Engineer: A tryptophan sits in a loop at this site, near a phenylalanine and several leucine and valine side chains. The target is a thioredoxin-dependent peroxiredoxin from a Flavobacteriales bacterium, and the binder is a 90-residue minibinder.

Target: MLNPGSQAPELLLEDQKGRMFRLSSLRGKSCAVVYFYPKDETPVCTAEACGFRDRFADFEALGAVVIGISRDSATSHRAFAERHRLPFLLLSDPQEEAFRAFGLRHVLGFRQRATFVVDDRGIIRASITSWLDADKHVRNALKSLRDQRFTRS

Starting binder: MDEEKKDLREILSEVENAPPESIFEILDELMAYFPPFRSAFNKTIRRIFGWDYEEFPENYEDFLRARRPSPEDAELIRRDLIQFLEEYLR

Computed backbone of the complex, before any changes:
Amino acid sequence: MLNPGSQAPELLLEDQKGRMFRLSSLRGKSCAVVYFYPKDETPVCTAEACGFRDRFADFEALGAVVIGISRDSATSHRAFAERHRLPFLLLSDPQEEAFRAFGLRHVLGFRQRATFVVDDRGIIRASITSWLDADKHVRNALKSLRDQRFTRS
Amino acid sequence: MDEEKKDLREILSEVENAPPESIFEILDELMAYFPPFRSAFNKTIRRIFGWDYEEFPENYEDFLRARRPSPEDAELIRRDLIQFLEEYLR
Repeated sequence: MLNPGSQAPELLLEDQKGRMFRLSSLRGKSCAVVYFYPKDETPVCTAEACGFRDRFADFEALGAVVIGISRDSATSHRAFAERHRLPFLLLSDPQEEAFRAFGLRHVLGFRQRATFVVDDRGIIRASITSWLDADKHVRNALKSLRDQRFTRS
Repeated sequence: MDEEKKDLREILSEVENAPPESIFEILDELMAYFPPFRSAFNKTIRRIFGWDYEEFPENYEDFLRARRPSPEDAELIRRDLIQFLEEYLR
């Protein structure tokens, strides 16, 4: 898994509306919270997405774009976002290119669940992992963004 | 320490305290993507759900949704999953 201080890999992936998204488009404009989850509509993945949704205004106030990434298709992501009223981007990574680029791996069939907080220069400032604790990803992403605001000046 | 073993010990710790629905999500992941695990858990599935393993499931996700396993079922699965992980980490 990529560590804090690393340059975040480029993403060029399809969102739930069929548009291509490039992570570098945020350089000089926004921080990003990039979270990887195994599969749409499972209980932990749904809880994680809803946790980010419920705190979405907090992320926006901190200047962060929330981005979820899974292997699911853009069509599946569209249904998932509509069903749960998810206001953020869901990117389709069906070949796990982004997953591997961020240094994530499978262990005994578990796909790593991880969240990366990326600053507006494209540098990873936090890497958060928990296999089953969806709320940890949301809490610790917010904490990282808040800590960055105090240390940037 | 080996990064893989560090990750597996974290998973083991989380499995010990995970809510029941998280246990079934892990089971679904392992059944889908790790055939040796699928074989190892056949007896557990039969004991808990009463199925013959050969009927288990190109439709396993649908089974979990339809049967709505109990918290007690999750505890049996948790125990066997912990045992599997501990043996693997040995």

Analyst: All the structures and outcomes here are computed, not measured, and may be mistaken.

Engineer: How would E29R/L30F/Y33F, in binder helix 2, change the interaction with the target?

Analyst: It would weaken it, the prediction says. Binder E29 forms a salt bridge with target R111, Y33 hydrogen-bonds to that arginine, and L30 rests on target L108, G109 and F110. The variant has no reliable pose. Reversing the charge and removing the hydroxyl could both cost polar contacts, but neither is tested alone.

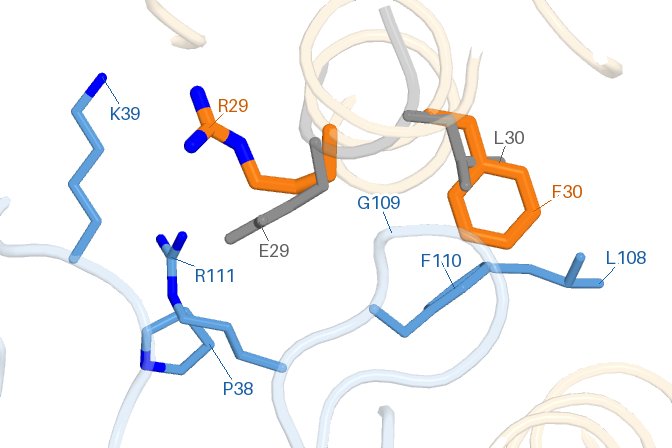
E29R and L30F overlaid on the earlier pose near target L108, F110 and R111, with old side chains gray, new ones orange and target residues blue. The close-ups each come from a single predicted structure, whose polar contacts are dashed; the text follows the consensus of the predictions, so the two can differ.

Engineer: Any binding benefit from A32E?

Analyst: No predicted benefit, no harm. A32, in helix 2, has no steady target contact, and the variant's placement is uncertain.

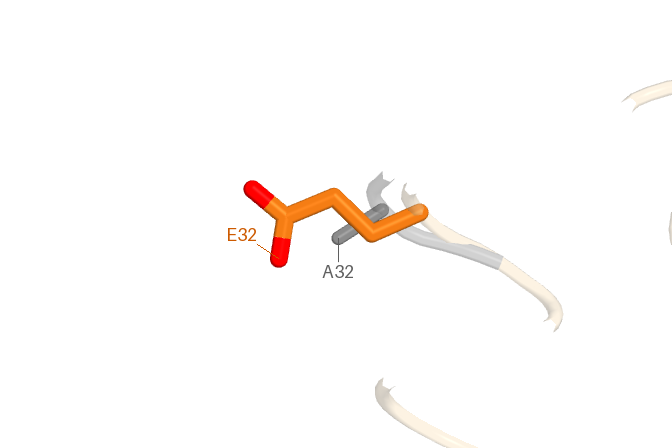
A32E, with no target residue close enough to draw.

Engineer: Is I26F harmful or helpful?

Analyst: Neither, by the prediction. Binder I26 lies against target F110 and L132. Phenylalanine keeps the position hydrophobic, which may suffice, though its pose is unresolved.

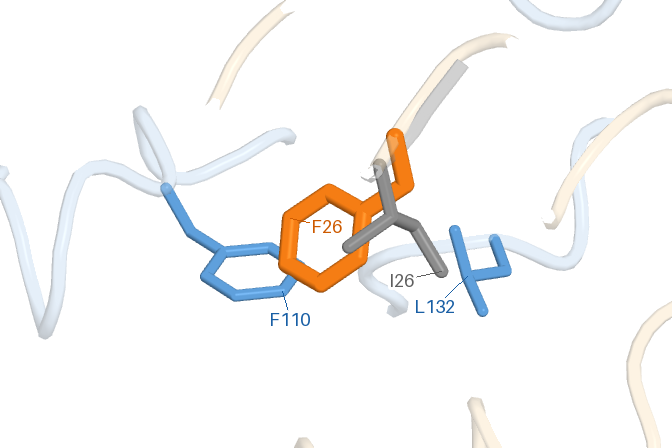
I26F overlaid on the earlier pose beside target F110 and L132.

Engineer: What would E3R/E14Q/F34L do to binding?

Analyst: Weaken it, as modelled. Binder E14, in helix 1, hydrogen-bonds to target S130 and the backbone of W131 and L132. E3 has a backbone hydrogen bond with target R105, and loop residue F34 touches target L108. With three replacements and no dependable pose, the blame can't be assigned.

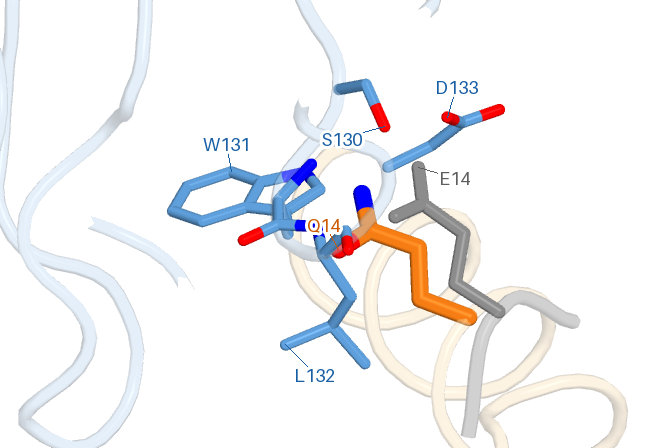
E14Q overlaid on the earlier pose beside target S130, W131, L132 and D133.

Engineer: Any benefit from I26T?

Analyst: None. It's a predicted liability, with no trustworthy pose. Since phenylalanine is tolerated here, I infer that threonine is too small or polar for target F110 and L132.

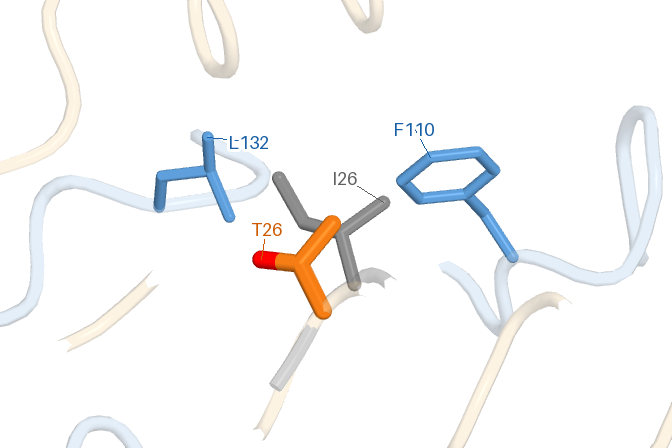
I26T overlaid on the earlier pose beside target F110 and L132.

Engineer: Is E87R, in helix 5, harmful or helpful?

Analyst: Helpful, in the prediction, and it becomes the running best. Neither side chain steadily touches the target, so direct contacts don't explain it. The pose shifts: binder E4 reaches target V107, E10 hydrogen-bonds to W131, and D28 meets P43. Meanwhile binder I11 leaves target F110, E21 leaves P43, and E25 loses its hydrogen bond to T42.

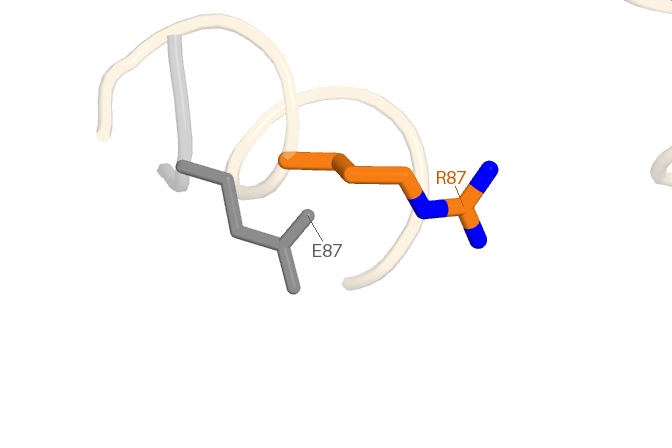
E87R, with no target residue within drawing range.

Engineer: How would F34M change the interaction?

Analyst: It is expected to weaken it. Binder F34 now covers target L108, G109 and F110. Flexible methionine may replace that ring poorly among its present neighbours, but there is no firm pose to check.

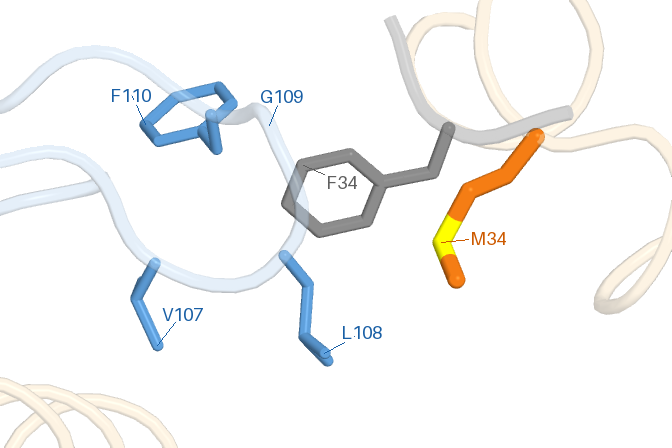
F34M overlaid on the earlier pose beside target V107, L108, G109 and F110.

Engineer: Any benefit from Y33H/F34M/Y88A?

Analyst: Yes, a predicted benefit, and all three enter the running best. Binder H33 keeps the tyrosine's packing on target P38, T42 and F110 but loses K39, including a hydrogen bond to its backbone. M34 holds L108 and F110, while A88 only grazes the L108 that Y88 lay against. Binder I11 regains target F110, and I26 loses L132. Because F34M alone scores worse, its effect appears to depend on one or both of the smaller side chains arriving with it.

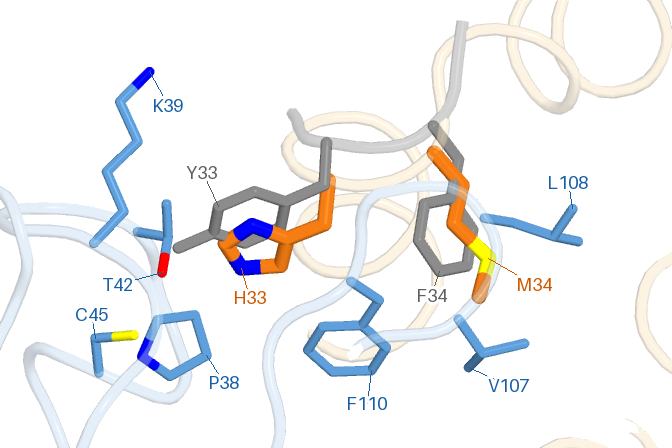
Y33H and F34M beside target P38, K39, T42, L108 and F110.

Engineer: Is V15F harmful or helpful?

Analyst: Very harmful, by the prediction. Binder V15, in helix 1, just brushes target L132, and the variant has no convincing placement. A light contact need not mean spare room, and the ring probably crowds the interface.

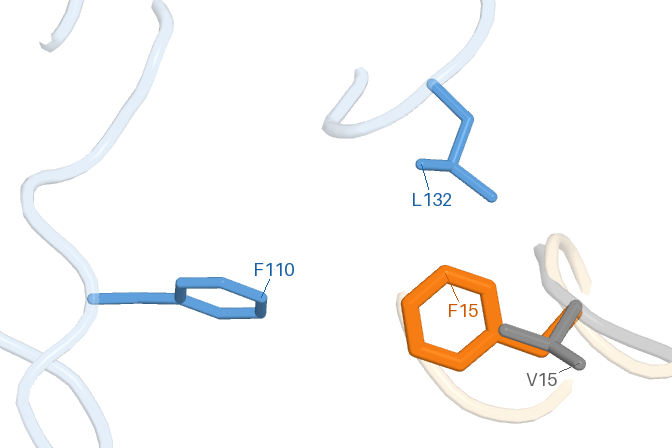
V15F beside target F110 and L132.

Engineer: What would F56L/L64G/E86R do to binding?

Analyst: It likely wouldn't change the modelled binding. These positions, in a loop and helices 4 and 5, have no steady target contact before or after. Binder L30 picks up target L132, but the running best stands.

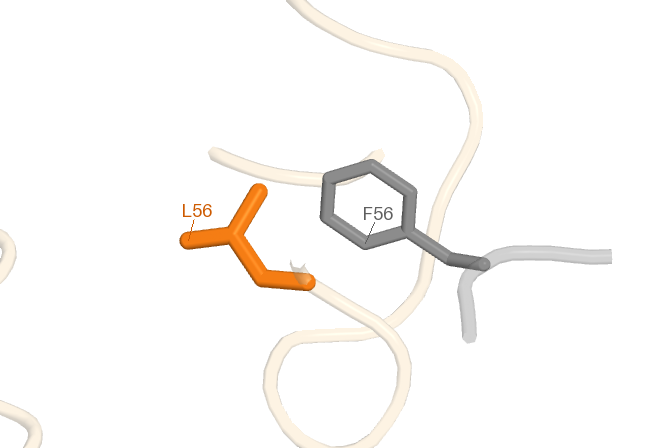
F56L, with the old binder laid onto the new pose and no target residue near enough to draw.

Engineer: Any benefit from E3M/E4R/F37L?

Analyst: Yes, a computed gain, and this is the new running best. Binder M3 lies against target R105 as E3 did. R4 only skims target V107 and L108, whereas E4 packed against V107, and position 37 stays off the target. Binder L30 gains target L132 and F84 gains L108, although K6 comes close to the like-charged R105. The added hydrophobic packing may help, but no single replacement can take the credit.

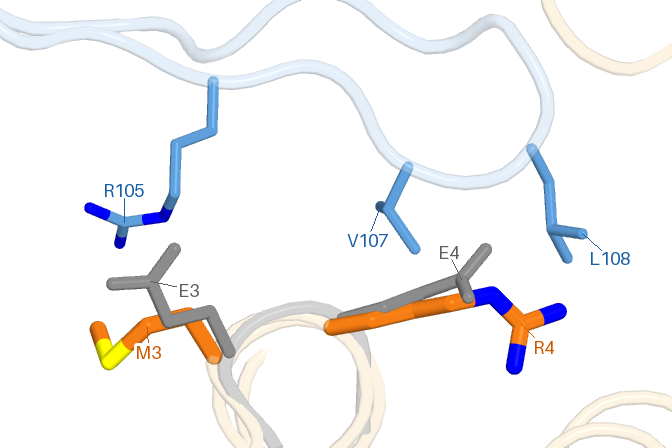
E4R and E3M beside target R105, V107 and L108.

Engineer: Is E29K/L30F/A88F harmful or helpful?

Analyst: Severely harmful, in the prediction, leaving no credible pose. Binder E29 now forms a salt bridge with target R113 and hydrogen-bonds to T42 and the backbone of V44. Lysine would put a positive charge there. The rings add bulk where binder L30 meets target F110 and L132 and where A88 grazes L108. Both trials that reverse E29's charge also carry L30F, so the causes remain entangled.

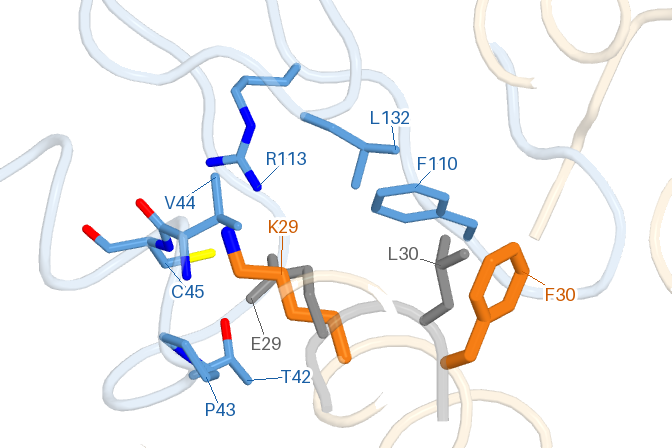
E29K and L30F overlaid on the earlier pose near target T42, V44, F110, R113 and L132.

Engineer: How would D62L change the interaction?

Analyst: The prediction is that it likely wouldn't. Neither aspartate nor leucine at this helix 4 position engages the target steadily.

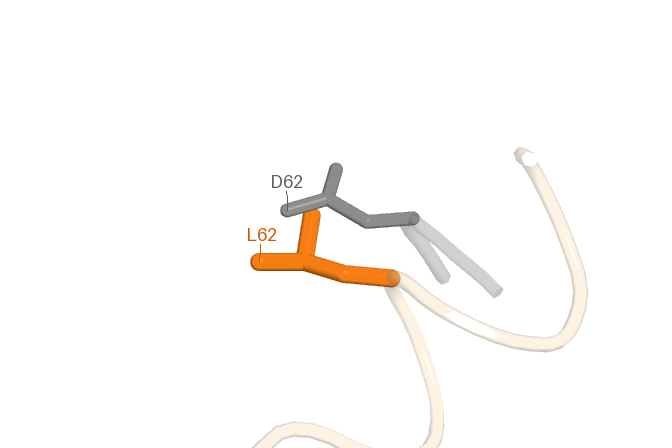
D62L, with no target residue close enough to show.

Engineer: Any benefit from E14N?

Analyst: None. It's a major predicted liability, and the pose becomes uncertain. Binder E14 hydrogen-bonds to target S130 and the backbone of W131 and L132. Asparagine is shorter and neutral, so it probably can't reproduce that network. The earlier variant containing E14Q fits a need for the charge, without isolating it.

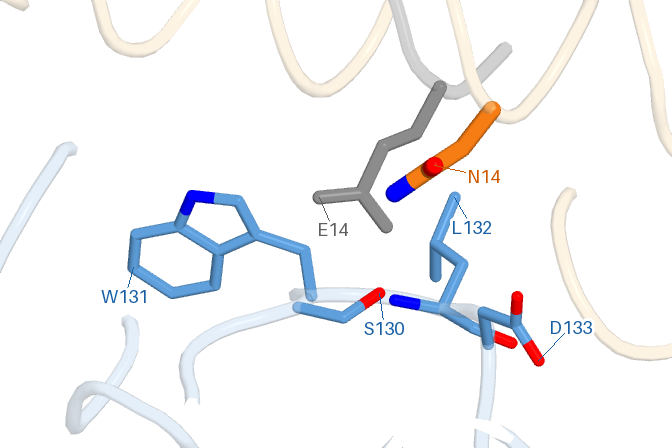
E14N beside target S130, W131, L132 and D133.

Engineer: Is I11F harmful or helpful?

Analyst: Strongly harmful, as computed. Binder F11 touches target F110 and W131 just as I11 does, but the pose shifts. Binder E10 loses its hydrogen bond to target W131, and D28 leaves P43. E25 gains hydrogen bonds to target T42 and the V44 backbone, and K6 moves away from R105, yet these don't compensate. I infer that the ring is too bulky for the earlier fit.

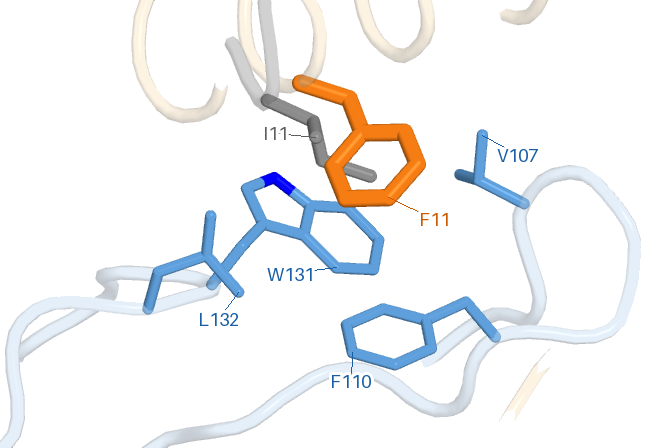
I11F beside target V107, F110, W131 and L132.

Engineer: What would D28W do to binding?

Analyst: Strengthen it, according to the prediction, so it joins the running best. Binder W28, in helix 2, rests on target P43 as the aspartate did, but an indole offers the proline ring a broad nonpolar face. Binder Y60 also gains target E41, P43 and T46, so part of the benefit may be indirect.

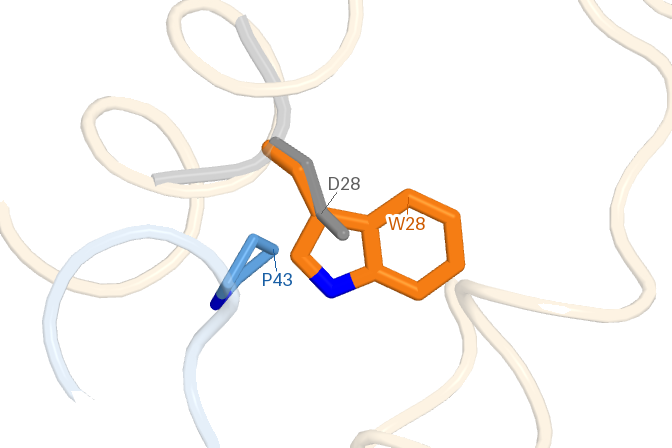
D28W beside target P43.

Engineer: Which design comes out best overall?

Analyst: That one, carrying E3M/E4R/D28W/Y33H/F34M/F37L/E87R/Y88A. Its predicted binding is far better than the start's, and its interface is modelled with confidence.

Final binder: MDMRKKDLREILSEVENAPPESIFEILWELMAHMPPLRSAFNKTIRRIFGWDYEEFPENYEDFLRARRPSPEDAELIRRDLIQFLERALR

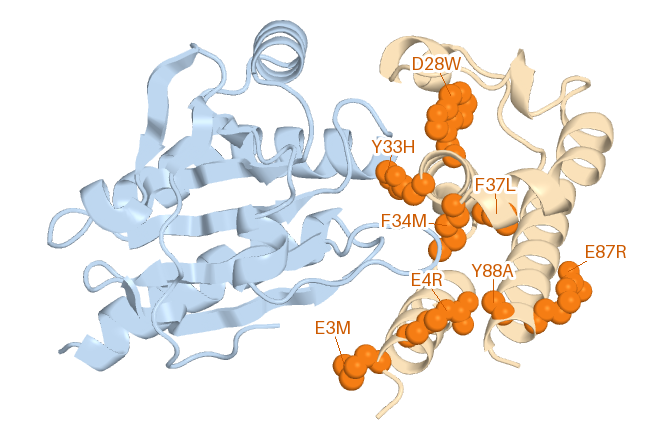
The final complex, with the target pale blue, the binder pale orange and side chains that differ from the start as orange spheres.

Engineer: What does this target want from a binder?

Analyst: The predictions favor a closely fitted hydrophobic surface over target V107, L108, F110, W131 and L132, supplied by binder L8, I11, I26, L30, M34 and F84. Position 26 accepts isoleucine or phenylalanine, and M34 is favored only in a design that also has H33 and A88. Target P43 suits tryptophan at binder position 28, with Y60 and F63 also against it.

Around that surface, they favor acidic side chains: binder E14 for target S130 and the backbone of W131 through D133, E29 for R113, T42 and V44, and D7 for R105. E14 has the clearest support, while E29 changes only in combination and D7 is untested. Avoid phenylalanine at binder positions 11 and 15, asparagine at 14 and threonine at 26, and be wary of a positive charge at 29 together with a ring at 30.